Scientist: The surface this antibody Fv covers is mostly helical, with a short connecting loop, and belongs to a chemoreceptor zinc-binding domain-containing protein from Caulobacter.

The target sequence is: MDLTEEAHAHARIYNELVDAVADKRQVDAAKLRADRQCNTGQWLHGPLQQRWAGNHTYLNCVEAHREFHQAAAEVADLINRGEYAEANRRLRNGNRLSMASSGLTTAFRRIRLALDTVTA

The starting Fv, numbered sequentially along each chain, is: VH: EVQLVQSGAEVKKPGSSVKVSCKASGGTFGKSTISWVRQAPGQGLEWMGVIIILIDTTNYAQKFQGRVTITADESTSTAYMELSSLRSEDTAVYYCARDDFSLGLVGFGYWGQGTLVTVSS VL: NFMLTQPHSVSESPGKTVTISCTRSSGSVRKFVAQWYQQRPGSAPTTVIYESKKRPSGVPDRFSGSIDSSSNSASLTISGLKTEDEADYYCQSEDFPRLIYVFGGGTKLTVL

Co-folded model of the target and the binder:
């Protein structure tokens, strides 16, 4: 699993929501909410769970990933209801999604280090 | 503050089953890993199994595989342990123990008060 | 699965220092990390050391933990022994490839 690419993929979701507000476009909130369906989610709940299920670094990564998807889906719901001013406010730093994005990046770095330590 | 309150003591006959409850208050139940640990009179602590709420995953000690079932109900913040085909050597105090992975303390930071289960004919 | 071995009992006089060992058997490739619990008669266990060396809030600094990875051994050291330290002490560790938690057999500390 390339966790640098997964971090970039999740950052693109954030940017897509910013663009969707600006363009007043509908977004698939249900897909965003389904954290287990993306590449990261399939990995976390598939092979990594089999090896790491009780580990705090793993569990915090699972939680951080779920939180990101839920925060993103919340913004998508606002966009889809036409609440563009509120959606734009929620996209600013200091709100749920920006904090979830930072938390997920931190969780990816920590789990990468843990995996490298076992492999080395 | 986190508290774990268990159901009351039980007296059971050999061959029956027991289901002990563990109600959590305080903290976030969904960030809990709940283990069940028993202690026979005058004996040490014996881990029986775990449920990890976040990923809905259980595992059991080999000794209890096939006899123990651990479940949780998030709506009531309650975990359960059911032990079947009881024998006299299952007489013990049964504890629930909570590991909250978001609090930074590794291990069983919170324990229930214990539930005495006595198995006698 | 691995086992954790502790001495059955230790004793020492008030004011002295005691060390309780916990040795992990072979069978795990993971770094040895141990927790320590104190249990007084009739009470549930409480944490005195976690992650081998860390002390929870409220646990006196005369409780300390150490780890020796080369010998697969953890130790709980209690200095300045008080009669209130008389209790059973358990080490515990995890085997996360198997999602298994293991306790040592326990050590009865007597303070004479």
């Amino acid at each position: 699993m390339d966790l640098t690419e997964e971090a970039h993929a999740h950052a693109r979701i954030y940017n897509e929501l910013v663009d969707a507000v600006a363009d007043k476009r509908q977004v698939d909130a249900a897909k965003l909410r389904a954290d287990r369906q993306c590449n990261t989610g399939q990995w976390l709940h598939g092979p990594l769970q089999q090896r790491w299920a009780g580990n705090h670094t793993y569990l915090n990564c699972v939680e951080a990933h779920r939180e990101f998807h839920q925060a993103a889906a919340e913004v998508a719901d606002l966009i889809n209801r036409g609440e563009y001013a509120e959606a734009n406010r929620r996209l600013r730093n200091g709100n749920r999604l920006s904090m979830a994005s930072s938390g997920l990046t931190t969780a990816f770095r920590r789990i990468r280090l843990a995996l490298d330590t076992v492999t080395a | 503050e986190v508290q774990l309150v268990q159901s009351g003591a039980e007296v059971k006959k050999p061959g029956s089953s027991v289901k002990v409850s563990c109600k959590a208050s305080g903290g976030t139940f969904g960030k809990s890993t709940i283990s069940w640990v028993r202690q026979a009179p005058g004996q040490g602590l014996e881990w029986m199994g775990v449920i990890i709420i976040l990923i809905d995953t259980t595992n059991y000690a080999q000794k209890f595989q096939g006899r123990v079932t651990i479940t949780a109900d998030e709506s009531t913040s309650t975990a359960y342990m059911e032990l079947s085909s009881l024998r006299s050597e299952d007489t013990a105090v049964y504890y629930c123990a909570r590991d909250d992975f978001s609090l930074g303390l590794v291990g069983f930071g919170y324990w229930g008060q214990g539930t005495l289960v006595t198995v006698s004919s | 699965n691995f086992m954790l071995t502790q001495p059955h009992s230790v004793s020492e006089s008030p004011g002295k220092t005691v060390t309780i060992s916990c040795t992990r058997s072979s069978g795990s490739v993971r770094k040895f990390v141990a927790q320590w619990y104190q249990q007084r008669p009739g009470s549930a266990p409480t944490t005195v050391i976690y992650e081998s060396k860390k002390r929870p809030s409220g646990v006196p600094d005369r409780f300390s933990g150490s780890i020796d990875s080369s010998s697969n051994s953890a130790s709980l050291t209690i200095s300045g022994l008080k009669t209130e330290d008389e209790a059973d002490y358990y080490c515990q560790s995890e085997d996360f490839p198997r999602l298994i938690y293991v306790f040592g057999g326990g050590t009865k500390l007597t303070v004479l």

How do they meet?

Colleague: Every structure and binding effect here is inferred by computation, not observed. Heavy-chain CDR-H2 lies against target Q49, A53, L59, V62 and E63, and CDR-H3 against target H56, L59 and N60. Light-chain CDR-L3 meets the target loop, A53 to N55. Each design is compared with the reference, the best so far.

Scientist: What does heavy-chain V106R do?

Colleague: Predicted affinity is about the same, so the reference stays. This CDR-H3 valine rests against target H56, while arginine only grazes it, suggesting that this packing contributes little.

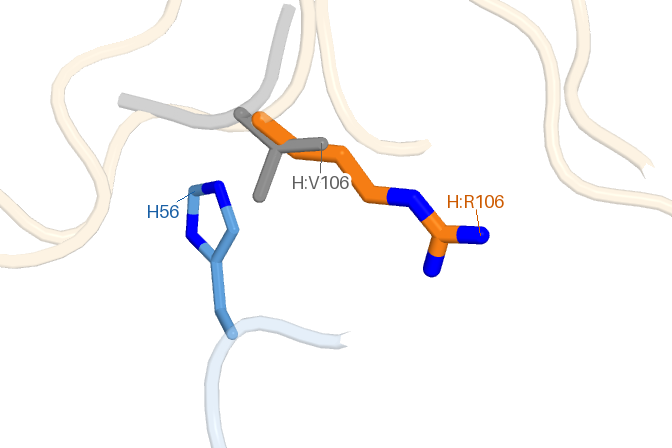
Heavy-chain V106R beside target H56, with the old side chain gray, the new one orange and target residues blue. Dashes in these pictures mark polar contacts in a single prediction; some don't hold up in repeat predictions, and the text doesn't count them.

Scientist: And heavy-chain I55S?

Colleague: It is predicted to bind far worse and is dropped. The CDR-H2 isoleucine covers target Q49 and A53. With serine, the Fv cannot be placed reliably, plausibly because a small polar group cannot replace that nonpolar bulk.

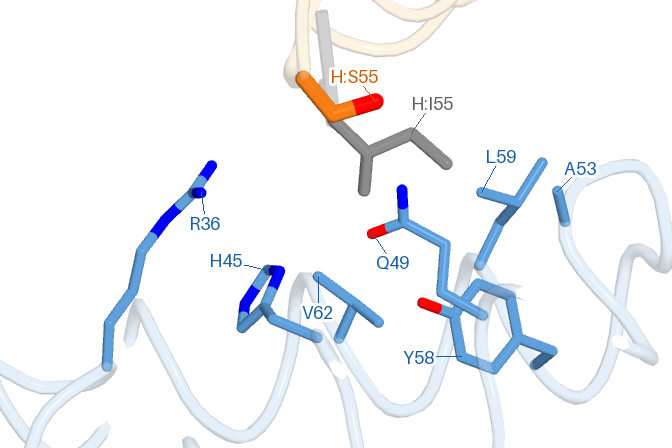
Heavy-chain I55S overlaid on the reference pose, near target Q49, A53, Y58 and L59.

Scientist: Next door, what about heavy-chain L54D?

Colleague: Predicted affinity is much lower, so leucine stays. It nestles against target L59, V62 and E63, whereas the mutant has no dependable pose. Aspartate would bring a negative charge beside two hydrophobic residues and a glutamate, a likely mismatch.

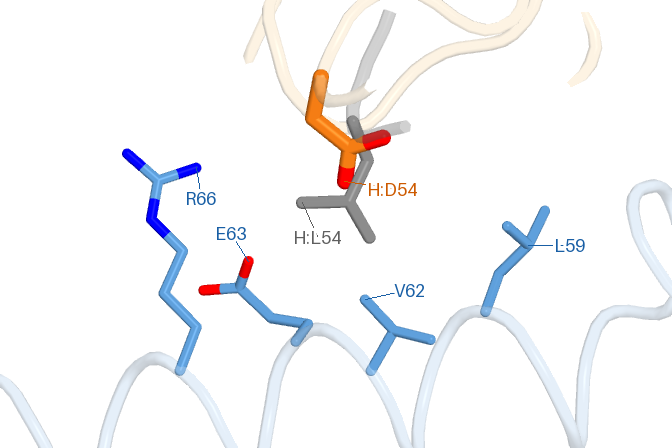
Heavy-chain L54D overlaid on the reference pose, with target L59, V62, E63 and R66.

Scientist: How does heavy-chain D100S fare?

Colleague: It underperforms badly in silico and is discarded. The aspartate only brushes target H56, and the mutant's placement is uncertain, so contacts don't explain the loss. Perhaps the aspartate supports the shape of CDR-H3.

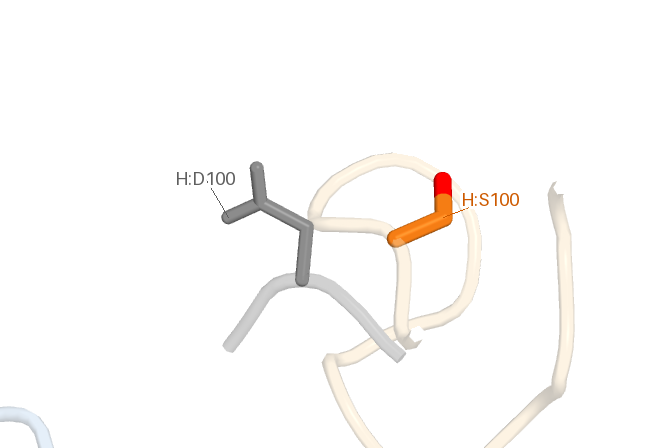
Heavy-chain D100S overlaid on the reference pose, with no target residue near enough to draw.

Scientist: Suppose heavy-chain D99L comes with light-chain F96L?

Colleague: That design is predicted to bind worse, and neither mutation is kept. Heavy-chain D99 packs against target H56 and hydrogen-bonds to it; leucine cannot make that bond and holds no lasting contact. The light-chain leucine keeps target G54 but loses N55.

Nearby, heavy-chain L105 gains packing on target H56, but heavy-chain F101 loses target L59 and N60, including its backbone hydrogen bond to N60. CDR-H3 seems to be reseated, though the blame cannot be assigned to either mutation alone.

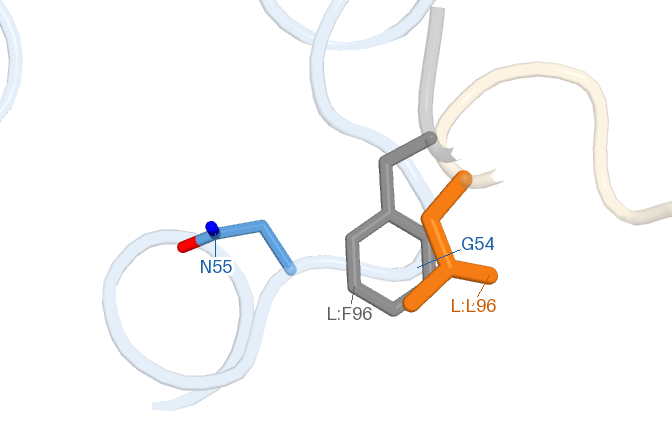
Light-chain F96L with target G54 and N55.

Scientist: What happens with light-chain L99D?

Colleague: Predicted affinity falls sharply, and the reference stands. The CDR-L3 leucine touches target A53, while aspartate finds no stable partner. The pose shifts, and heavy-chain V106 comes off target H56. A charged group probably pays too much to shed water beside alanine's methyl group.

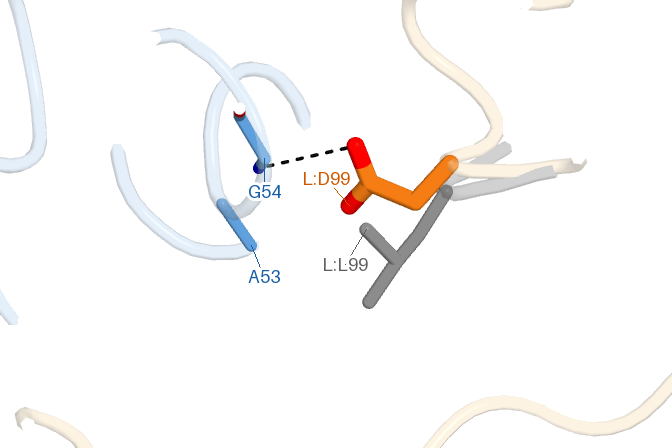
Light-chain L99D with target A53 and G54.

Scientist: What about heavy-chain T33I with heavy-chain L105Q?

Colleague: The pair outperforms the reference in silico and replaces it. In CDR-H1, threonine scarcely reaches target L59, but isoleucine packs against it. Heavy-chain position 105 only skims target H56 with either residue. The added hydrophobic contact is the likelier explanation, although neither mutation is tested alone.

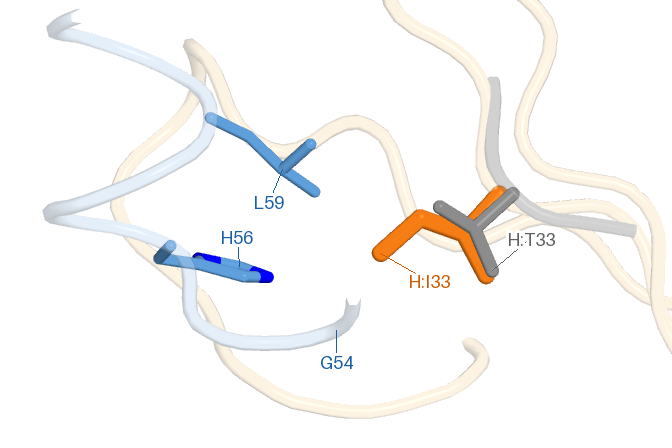
Heavy-chain T33I with target G54, H56 and L59.

Scientist: From there, heavy-chain L54H plus light-chain F96Y?

Colleague: Predicted affinity is lower, so both are left behind. Histidine keeps target V62 and E63, adds packing on R66 and hydrogen-bonds to E63 and R66, but loses L59. Heavy-chain K31 also gains a salt bridge to target E63. The light-chain tyrosine touches target G54 and N55, as phenylalanine does.

The new polar bonds may not repay the cost of shedding water and losing leucine's packing, or the tyrosine may carry a cost of its own.

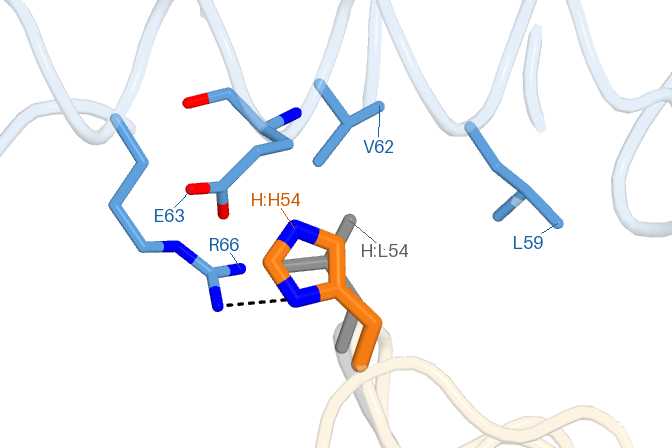
Heavy-chain L54H with target L59, V62, E63 and R66.

Scientist: What does heavy-chain G30R do?

Colleague: It is predicted to bind better and joins the reference. This CDR-H1 glycine has no persistent contact, whereas arginine forms a salt bridge with target E63 and lies along target R66. That brings two positive charges close, but the bridge and packing apparently outweigh the repulsion.

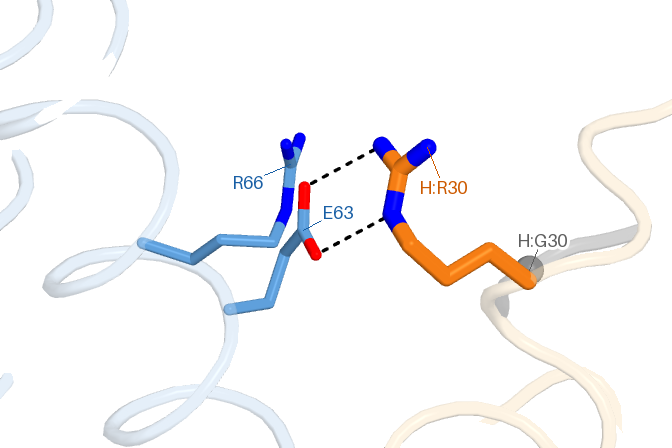
Heavy-chain G30R with target E63 and R66.

Scientist: And heavy-chain I55G together with heavy-chain F101V?

Colleague: This design is predicted to bind far worse and is set aside. In the reference, the isoleucine contacts target Q49, A53 and L59. The phenylalanine spans target H56, L59, N60 and E63, with a backbone hydrogen bond to N60. Shrinking both leaves no trustworthy pose, presumably through lost packing, though their shares can't be separated.

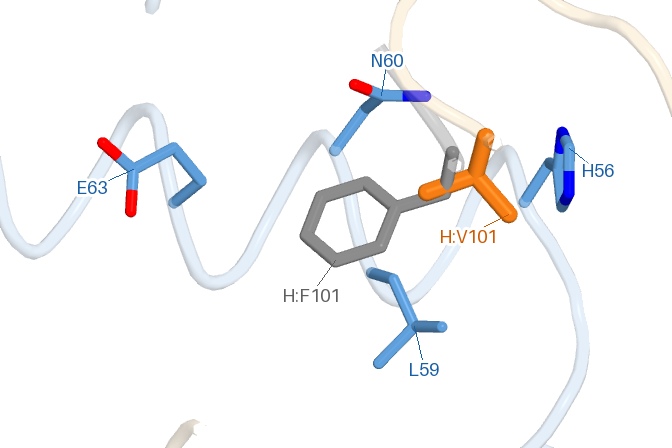
Heavy-chain F101V overlaid on the reference pose, with target H56, L59, N60 and E63.

Scientist: How about I52F and T57L, both heavy-chain?

Colleague: They underperform by a wide margin in silico, so neither carries forward. The isoleucine fits against target A53 and L59, and the threonine hydrogen-bonds to target Q49. No convincing pose emerges for the mutant. The ring may be too bulky, and leucine lacks threonine's hydroxyl; either could matter.

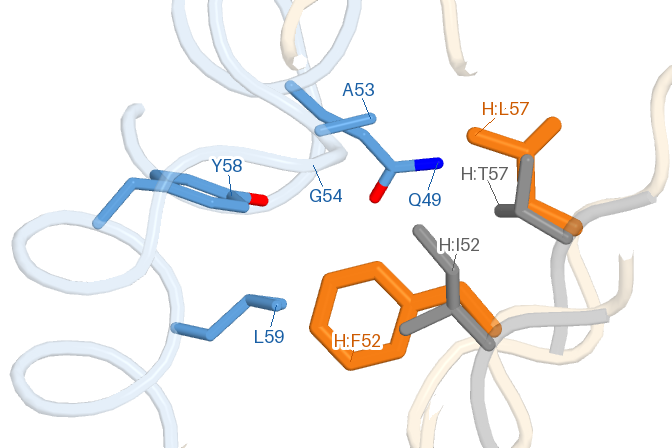
Heavy-chain I52F and T57L overlaid on the reference pose, near target Q49, A53 and L59.

Scientist: What if heavy-chain V106R is paired with heavy-chain G104N?

Colleague: Predicted affinity is essentially unchanged, and the reference holds. Neither glycine nor asparagine engages the target steadily, and arginine again loosens the contact with target H56. This stretch of CDR-H3 appears tolerant.

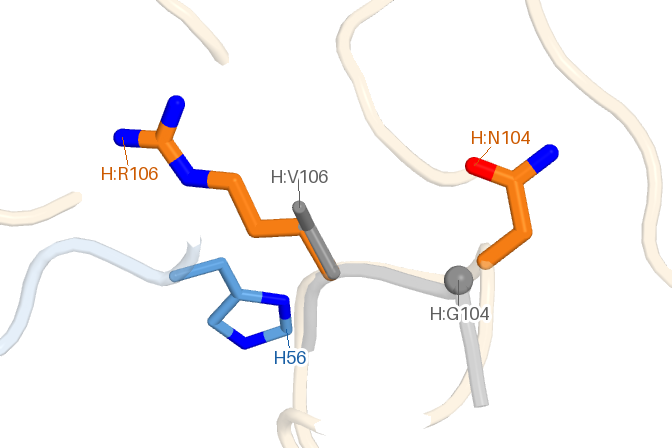
Heavy-chain V106R and G104N with target H56.

Scientist: And heavy-chain I55L with heavy-chain S102A?

Colleague: The design is predicted to bind about equally well and isn't adopted. Leucine retains target Q49, A53 and L59 and adds Y58 and V62. Serine and alanine alike hardly reach target N60. A similarly sized hydrophobe seems to serve at heavy-chain position 55, but touching more residues need not raise predicted affinity.

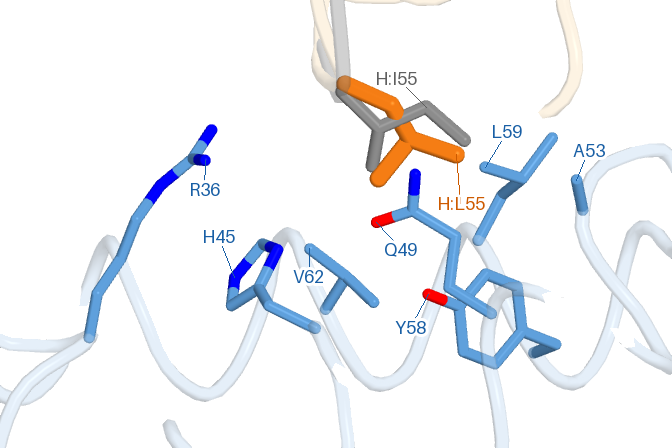
Heavy-chain I55L near target Q49, A53, Y58, L59 and V62.

Scientist: What comes of light-chain P97Q?

Colleague: It roughly ties in silico, so proline remains. Proline makes glancing contact with target Q50 and R51, while glutamine packs against R51. Contact between two flexible polar side chains may simply be worth little.

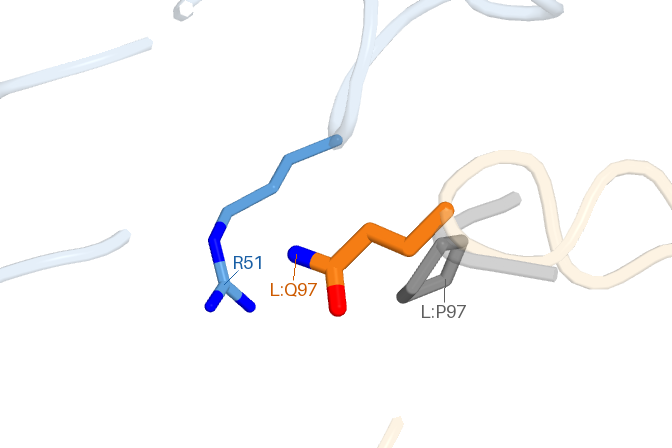
Light-chain P97Q with target R51.

Scientist: Which design is best overall?

Colleague: The one carrying heavy-chain G30R, T33I and L105Q. It is predicted to bind far better than the start, with a confidently modelled interface.

Its sequence is: VH: EVQLVQSGAEVKKPGSSVKVSCKASGGTFRKSIISWVRQAPGQGLEWMGVIIILIDTTNYAQKFQGRVTITADESTSTAYMELSSLRSEDTAVYYCARDDFSLGQVGFGYWGQGTLVTVSS VL: NFMLTQPHSVSESPGKTVTISCTRSSGSVRKFVAQWYQQRPGSAPTTVIYESKKRPSGVPDRFSGSIDSSSNSASLTISGLKTEDEADYYCQSEDFPRLIYVFGGGTKLTVL

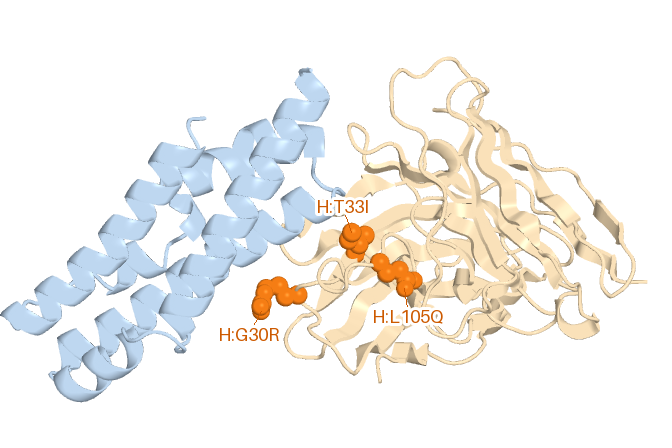
The final complex, with the target pale blue, the binder pale orange and heavy-chain G30R, T33I and L105Q as orange spheres.

Scientist: So what does this target want from a binder?

Colleague: The predictions favor nonpolar cover over target A53, L59 and V62: aliphatic side chains at heavy-chain 33, 52, 54 and 55 and light-chain 99, with phenylalanine at heavy-chain 101. Around that patch they favor polar partners, namely heavy-chain R30 for target E63, heavy-chain D99 for target H56 and heavy-chain T57 for target Q49. Support for heavy-chain 33, 52, 57, 99 and 101 comes from paired mutations, so it is less certain.

They also favor keeping heavy-chain D100 despite its scant contact, while heavy-chain 102, 104 and 106 and light-chain 97 appear more forgiving. They disfavor aspartate against the nonpolar patch and a small residue at heavy-chain 55, and they suggest caution in trading hydrophobic packing for extra hydrogen bonds.